A binder for this site on the DUF1801 domain-containing protein from Bacillales had to meet several kinds of chemistry at once. The target's strands exposed tyrosine rings alongside acidic and basic side chains, while its loops presented a tryptophan, a methionine, several arginines and polar backbone groups. Covering the nonpolar parts meant also finding partners for polar groups that lost their water.

All structures and binding outcomes here were computed, with no experimental support.

Target sequence: MFQAAARQPLFSFRMDLCISAQGVKMDPIREVIETLREIAKANMPGAHEFVYHDAINYKLHEASNRWICYITAHKNYVRLEFYFGANLSDPQKLLQGTGRRMRHVKIKTAEEARADEVAELIRQAWAEAQPIPADSPNENGLF

Starting minibinder, 76 residues, the first baseline: MKEVDLDRELTEKELKEVFRALIEKFGINLSDLADQYIEIYGVNKVVVDDAIEYFMSHVDEDQSDEVKKEVDKVLN

Computed backbone of the complex, before any changes:
């Protein structure tokens, strides 16, 4: 069950936003989010999933300060955001953003979420987050 | 107005001022965001463009120019 913060895109207003004429509304944004959570779980085994500021976040493990990526819902798409996205190999050019480090992918359908290239970006970010035994002491500016 | 330098590294104080001003202007509750960024990237390691990217992930996309303008106002 998705734990609501103060606001969710479709749950924030009950009657005047996404109500269909035929009862239970299909929620394509929620379908994308659930698909991405499945893909994240499969490709980041052991990652800690948690909600922070209305976004589903992933970090290396519960006690870690190594944050990997997060998912935010928008009206017509989902953003999969990588805190260190500039380091990722992206031959299919899915990543958007101009920051020194952060990049995101915009995903509109569950089919887009299932693209192999999305899983590959997640796997790269997961691999980058793993401890490097020889050169670990200054990962977050320990000094 | 001139564009804010997107590659400018922010001090801890500047980062907190930027996020506080953006939260106030756009009404988004992202308290403690500066502390999160310092935890993730290190103190004095966040550039303006990363701060804008994070904020834009929580607002409507067509507000990008207004976000940049507000950041410029705070830093200059």
């Amino acid at each position: 069950m998705f734990q609501a913060a103060a606001r969710q895109p479709l749950f924030s207003f009950r009657m005047d936003l996404c109500i269909s004429a035929q009862g239970v509304k299909m929620d394509p944004i929620r379908e994308v989010i659930e698909t991405l959570r499945e893909i994240a779980k499969a490709n980041m085994p052991g990652a800690h999933e948690f909600v922070y500021h209305d976004a589903i976040n992933y970090k290396l493990h519960e006690a870690s300060n190594r944050w990997i990526c997060y998912i935010t819902a928008h009206k017509n798409y989902v953003r999969l955001e990588f805190y260190f996205g500039a380091n990722l190999s992206d031959p299919q050019k899915l990543l958007q953003g101009t920051g020194r480090r952060m990049r995101h992918v915009k995903i509109k359908t569950a089919e887009e979420a299932r693209a192999d290239e999305v899983a590959e970006l997640i796997r790269q970010a997961w691999a980058e987050a793993q401890p490097i035994p020889a050169d670990s002491p200054n990962e977050n500016g320990l000094f | 107005m001139k564009e804010v330098d997107l590659d400018r590294e922010l001090t801890e104080k500047e980062l907190k001022e930027v996020f506080r001003a953006l939260i106030e202007k756009f009404g988004i509750n992202l308290s403690d965001l500066a502390d999160q960024y310092i935890e993730i990237y290190g103190v004095n390691k966040v550039v303006v463009d990363d701060a804008i990217e994070y904020f834009m992930s929580h607002v409507d996309e067509d507000q990008s120019d207004e976000v940049k303008k507000e950041v410029d106002k705070v830093l200059n």

## Mutant 1: D50R+E53D

The sequence containing D50R+E53D was predicted to bind far more loosely, and no reliable complex emerged. In the binder's helix 3, Asp50 had hydrogen-bonded to the backbone of target Arg100, Arg101 and Met102, and Glu53 had paired with target Arg79. Reversing one charge and shortening the other acid could each have been responsible.

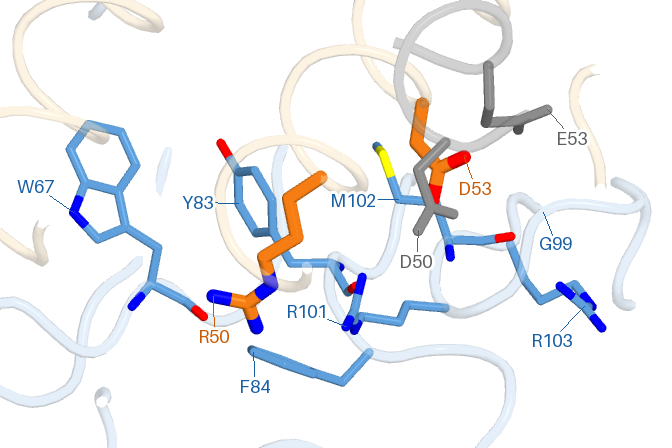
D50R+E53D overlaid on the baseline pose near target Arg101 and Met102, with old side chains gray, new ones orange and target residues blue. Only one of the repeated predictions is pictured each time, with dashes for its possible hydrogen bonds; the discussion ignores those that don't recur across predictions.

## Mutant 2: E53R

Change: E53R. Predicted hold on the target: much looser, with no dependable placement. Binder Glu53 had sat near the like charge of target Glu81, but also bridged to target Arg79 and hydrogen-bonded to target His104. Those attractions apparently outweighed any relief from reversing the charge.

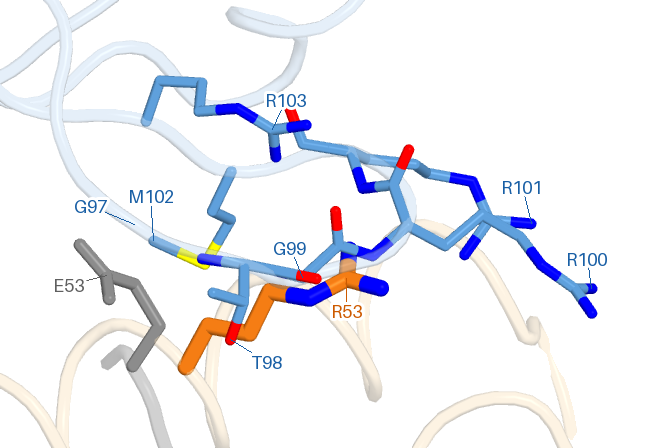
E53R overlaid on the baseline pose, beside the target stretch from Gly97 to Arg103.

## Mutant 3: D50A

The computed binding outlook for D50A was strongly negative, and the binder's position became uncertain. Alanine could supply neither the salt bridge to target Arg101 nor the hydrogen bonds to that loop's backbone. A carboxylate suits a run of backbone NH groups, and this one probably served as an anchor.

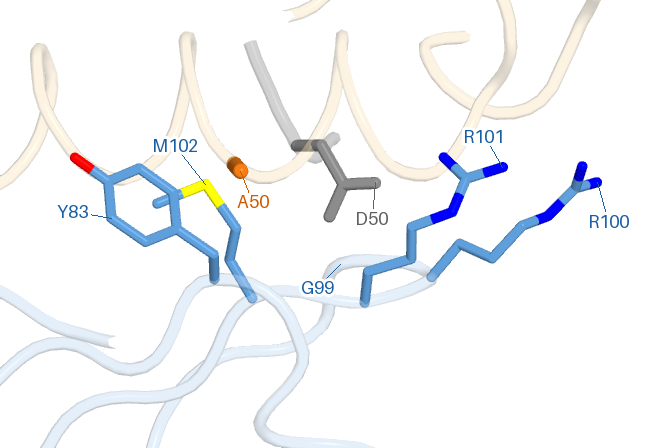
D50A overlaid on the baseline pose, with target Tyr83 and Gly99 through Met102.

## Mutant 4: E53Q+E61K

With E53Q+E61K, modelled binding was far looser, and no convincing arrangement appeared. Glutamine kept the length of binder Glu53 without its charge, while lysine put a positive charge where binder Glu61, in helix 4, had paired with target Lys106. The two costs could not be separated.

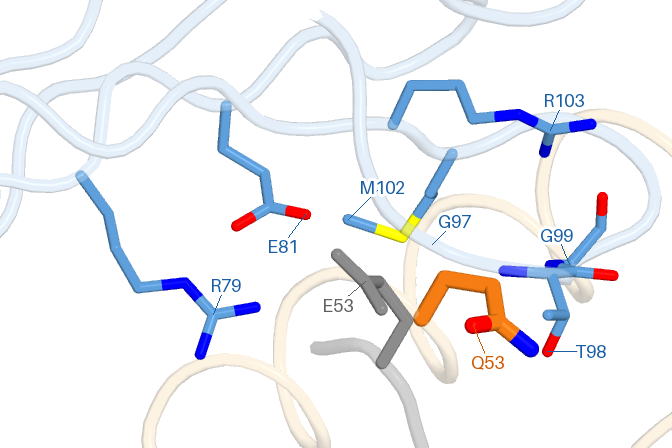
E53Q overlaid on the baseline pose, near target Arg79, Glu81 and Met102.

## Mutant 5: Q36V

Change: Q36V. Expected hold on the target: tighter. In the binder's helix 2, valine lay against target Tyr52 and Trp67, as glutamine had. A compact nonpolar side chain may have covered those rings at less cost in lost hydration. Q36V entered the baseline.

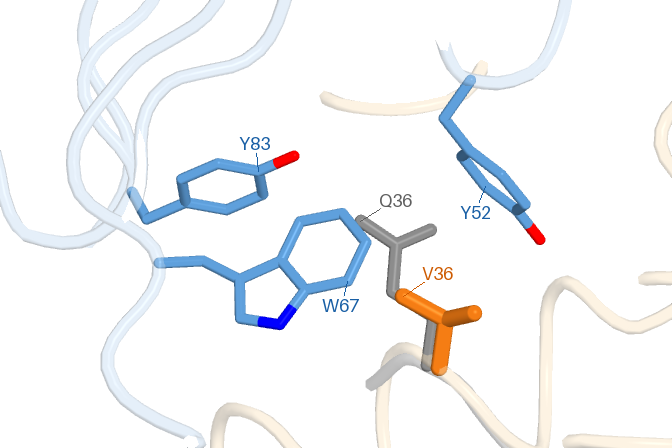
Q36V beside target Tyr52, Trp67 and Tyr83.

## Mutant 6: Y54H+E61A

For Y54H+E61A, the predicted outlook was sharply negative, with no trustworthy complex. Binder Tyr54 had rested on target Tyr70 and Met102. Histidine offered a smaller ring there, and alanine removed the acid that paired with target Lys106. This mutant alone could not apportion the loss.

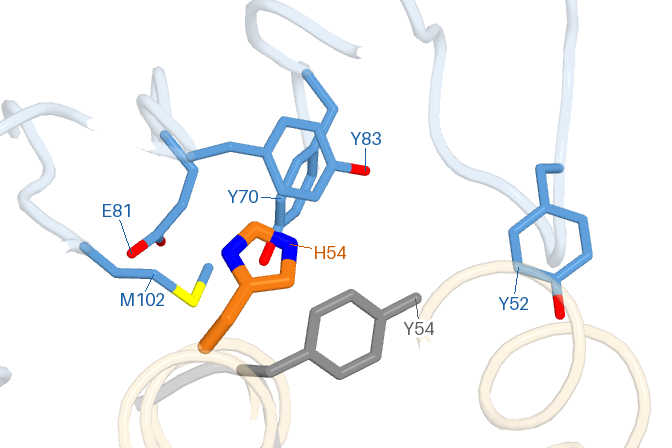
Y54H overlaid on the baseline pose, near target Tyr70, Tyr83 and Met102.

## Mutant 7: V47Q+D50L

The sequence containing V47Q+D50L was computed to bind much more loosely and could not be placed reliably. Binder Val47 had leaned on target Arg100. Given D50A, the missing carboxylate seemed explanation enough, since leucine resembles aspartate in shape but its side chain accepts no hydrogen bonds.

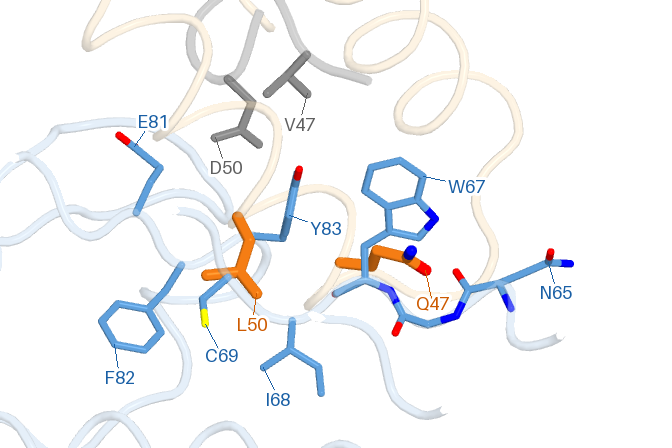
V47Q+D50L overlaid on the baseline pose, with target Asn65, Trp67, Glu81 and Tyr83.

## Mutant 8: L30Q+E53M

Change: L30Q+E53M. Modelled hold: far looser. Binder Gln30 kept the leucine's contact with target His53 and added target Tyr52. Binder Met53 lay against target Thr98 and Gly97, giving up the acid's bonds to target Arg79 and His104. Binder Glu9 also lost its salt bridge to target Arg100. The lost polar pairs were the likelier cause, though L30Q was not tested alone.

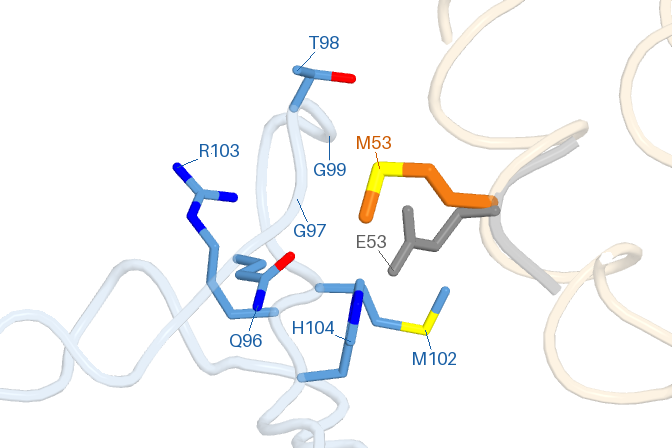
E53M near target Gly97, Thr98 and His104.

## Mutant 9: K45G+Y54H

K45G+Y54H had a positive predicted binding outlook, and both mutations joined the baseline. Binder His54 stayed against target Tyr70 and Met102 and added a hydrogen bond to that tyrosine. Binder Gly45 preserved a backbone hydrogen bond to target Arg101, perhaps while easing its own loop. Neither could take sole credit. The earlier Y54H+E61A result now pointed toward E61A, unless glycine compensated for the histidine here.

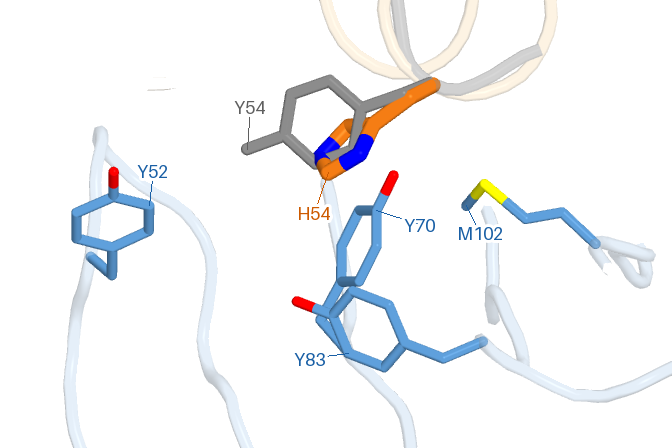
Y54H among target Tyr52, Tyr70, Tyr83 and Met102.

## Mutant 10: D32Y+I40F

The D32Y+I40F sequence was expected to bind far more loosely. Binder Asp32 had hydrogen-bonded to target Tyr52 and His53; tyrosine touched both but made only a backbone bond to the former. Binder Phe40 met target Trp67, Tyr83 and Phe84, as isoleucine had. Contacts with target Asn65, Arg100 and Met102 were lost elsewhere, suggesting that added bulk had disturbed the fit.

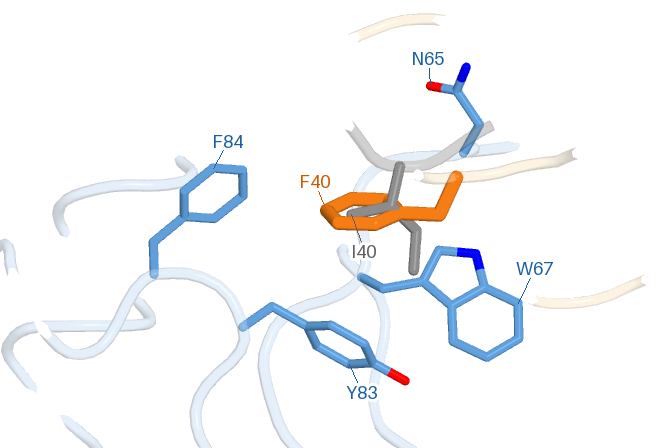
I40F beside target Asn65, Trp67, Tyr83 and Phe84.

## Mutant 11: V36Q

Change: V36Q. Predicted hold: looser. The binder's restored glutamine still touched target Tyr52 and Trp67 and added a hydrogen bond to target Tyr83, while binder Glu53 lost a backbone bond to target Arg79. The result agreed with Q36V and showed that a new hydrogen bond need not bring a net gain.

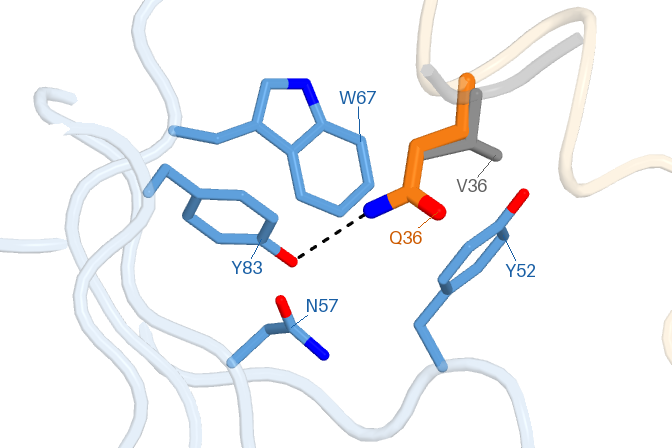
V36Q near target Tyr52, Asn57, Trp67 and Tyr83.

## Mutant 12: D7M+E61D

The modelled outlook for D7M+E61D was negative. Binder Met7 settled against target Arg100, which aspartate had only grazed. Binder Asp61 kept the bridge to target Lys106 and added target Tyr77 and Arg79. However, binder Glu53 lost its backbone bond to that arginine and binder Ser57 its contact with it, which may have offset the additions.

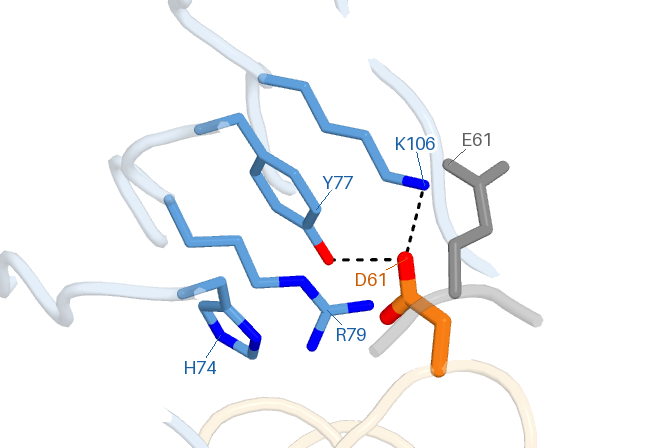
E61D with target His74, Tyr77, Arg79 and Lys106.

## Mutant 13: V36F+H58T

The sequence containing V36F+H58T was predicted to bind much more loosely. Binder Phe36 reached target Tyr83 as well as valine's partners, but binder Thr58 lost the histidine's contact with target His53. Binder Glu39 also lost its hydrogen bond to target Trp67. Crowding by the ring or the gap left by threonine may have outweighed a regained bridge between binder Asp50 and target Arg101.

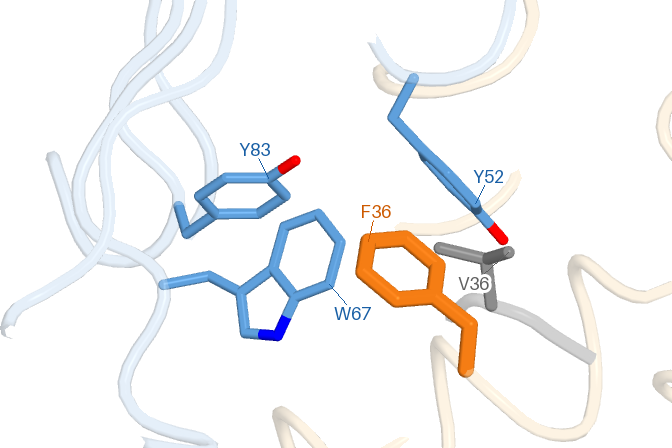
V36F against target Tyr52, Trp67 and Tyr83.

## Mutant 14: V36Q+Y37L

Change: V36Q+Y37L. Computed hold: tighter, and this mutant became the baseline. Binder Gln36 again hydrogen-bonded to target Tyr83. Binder Leu37 made no lasting target contact, whereas tyrosine had touched target Met102. Because V36Q alone had weakened the same baseline, the gain was attributable to Y37L, at least alongside glutamine. The contacts did not explain it.

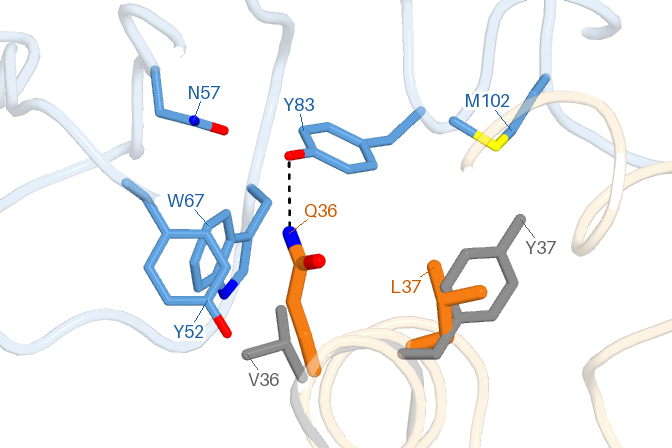
V36Q+Y37L with target Tyr52, Trp67, Tyr83 and Met102.

## Mutant 15: N29H+D50H

The expected outlook for N29H+D50H was strongly negative, without a credible bound arrangement. Binder Asn29 had only brushed target His53, so suspicion fell on D50H. An imidazole ring presumably could not reproduce the carboxylate's grip on the target backbone.

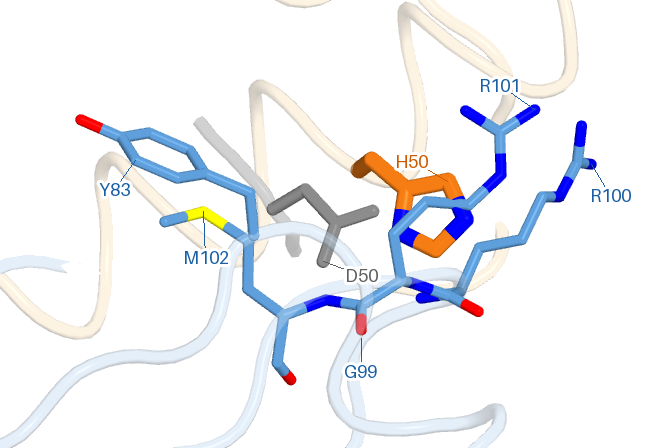
D50H overlaid on the baseline pose, with target Tyr83 and Gly99 through Met102.

## Mutant 16: D7F

With D7F, the sequence was modelled as binding more loosely. In this baseline, binder Asp7 formed a salt bridge with target Arg100. Phenylalanine lay against the same arginine, but that contact apparently did not repay the lost charge pair.

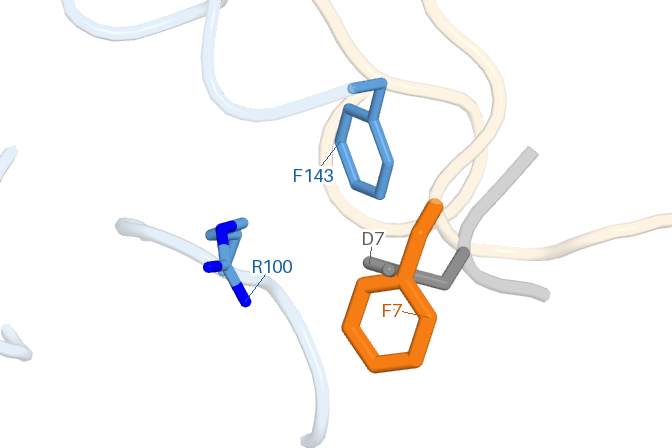
D7F near target Arg100 and Phe143.

## Mutant 17: E39D

Change: E39D. Predicted hold: about the same, so the baseline stood. Binder Glu39 had touched target Asn65 and hydrogen-bonded to target Trp67. The shorter aspartate scarcely reached either, suggesting that those contacts contributed little.

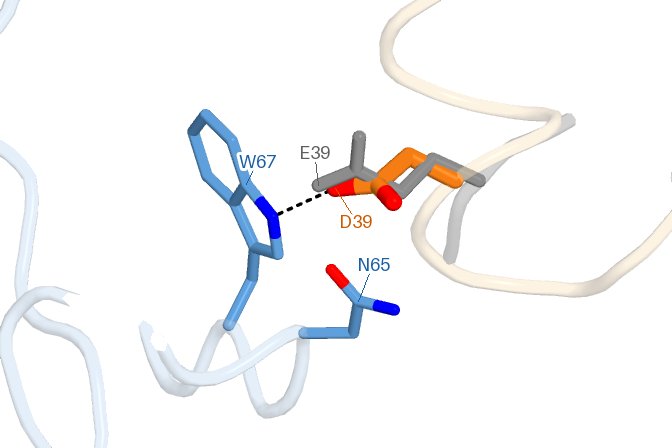
E39D beside target Asn65 and Trp67.

## Mutant 18: Y41L+V59E

For Y41L+V59E, the computed outlook was strongly negative, and the complex was poorly defined. Binder Tyr41 had nestled against target Tyr83, Phe84 and Arg101 and hydrogen-bonded to the Tyr83 backbone. Binder Val59 had only skimmed the target. Losing the ring and hydroxyl seemed the likelier cause, although the new charge could have contributed.

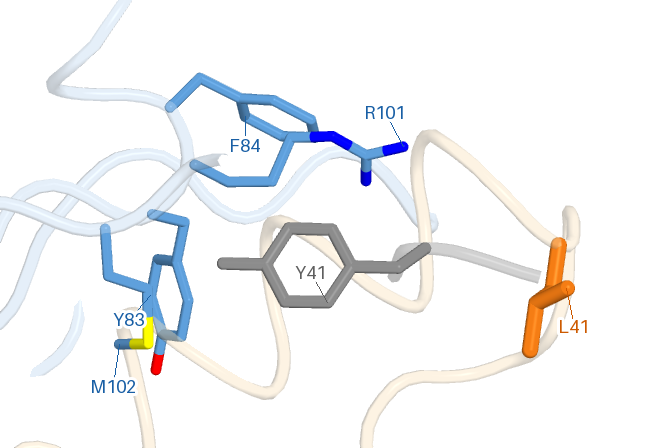
Y41L overlaid on the baseline pose, among target Tyr83, Phe84, Arg101 and Met102.

## Mutant 19: E61D

The sequence containing E61D was predicted to bind with roughly unchanged tightness and was not carried forward. Like glutamate, binder Asp61 paired with target Lys106 and hydrogen-bonded to target Tyr77. New contacts elsewhere, with target Ala5, Arg7 and His53, brought no clear benefit. This hinted that D7M had been the liability in D7M+E61D, although the baselines differed.

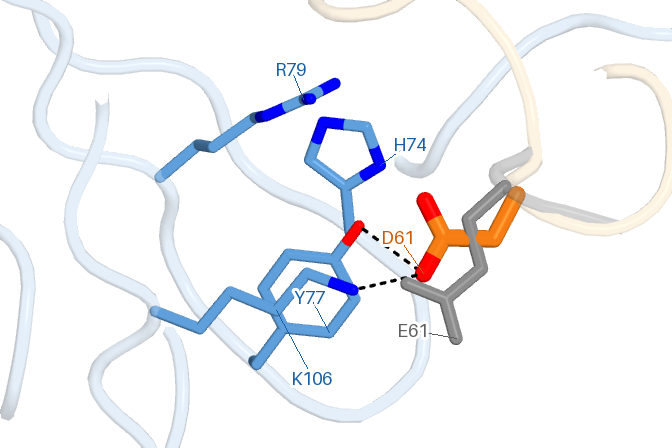
E61D near target His74, Tyr77, Arg79 and Lys106.

## What the predictions favored

The best design was mutant 14, which differed from the start by Y37L+K45G+Y54H. It was predicted to bind far better than the start, with a confidently modelled interface.

Final sequence: MKEVDLDRELTEKELKEVFRALIEKFGINLSDLADQLIEIYGVNGVVVDDAIEHFMSHVDEDQSDEVKKEVDKVLN

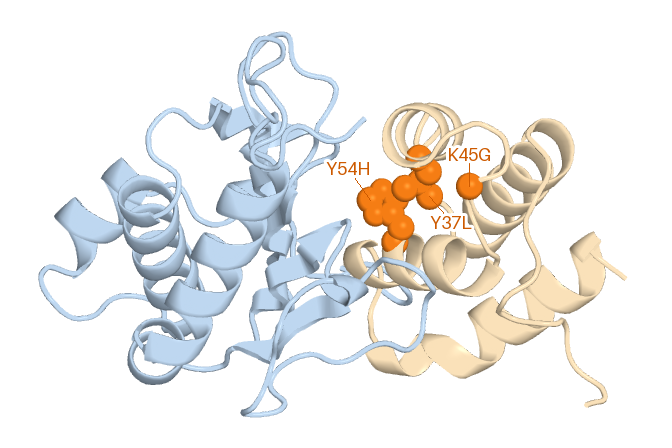
The whole final complex, with the target pale blue, the binder pale orange and the side chains that differ from the start as orange spheres.

Above all, the predictions favored two acids on the binder's helix 3: Asp50 against the target backbone from Arg100 to Met102, and Glu53 engaging target Arg79 and His104. Every mutant that replaced either fared far worse. Acids also seemed to suit binder position 7, facing target Arg100, and position 61, where either length served for target Lys106.

Against the target's aromatic residues, the favored binder carried Ile40, Tyr41 with its ring and hydroxyl, and His54 bonded to target Tyr70, accompanied by Gly45 in the loop. Those preferences all rested on paired mutations. Valine beat glutamine at binder position 36 while Tyr37 was present, but Gln36 with Leu37 did better still; valine with Leu37 went untested. Binder position 39 tolerated a shorter acid.

The predictions argued against removing or reversing the anchoring charges and, less certainly, against placing large rings at binder positions 32, 36 and 40.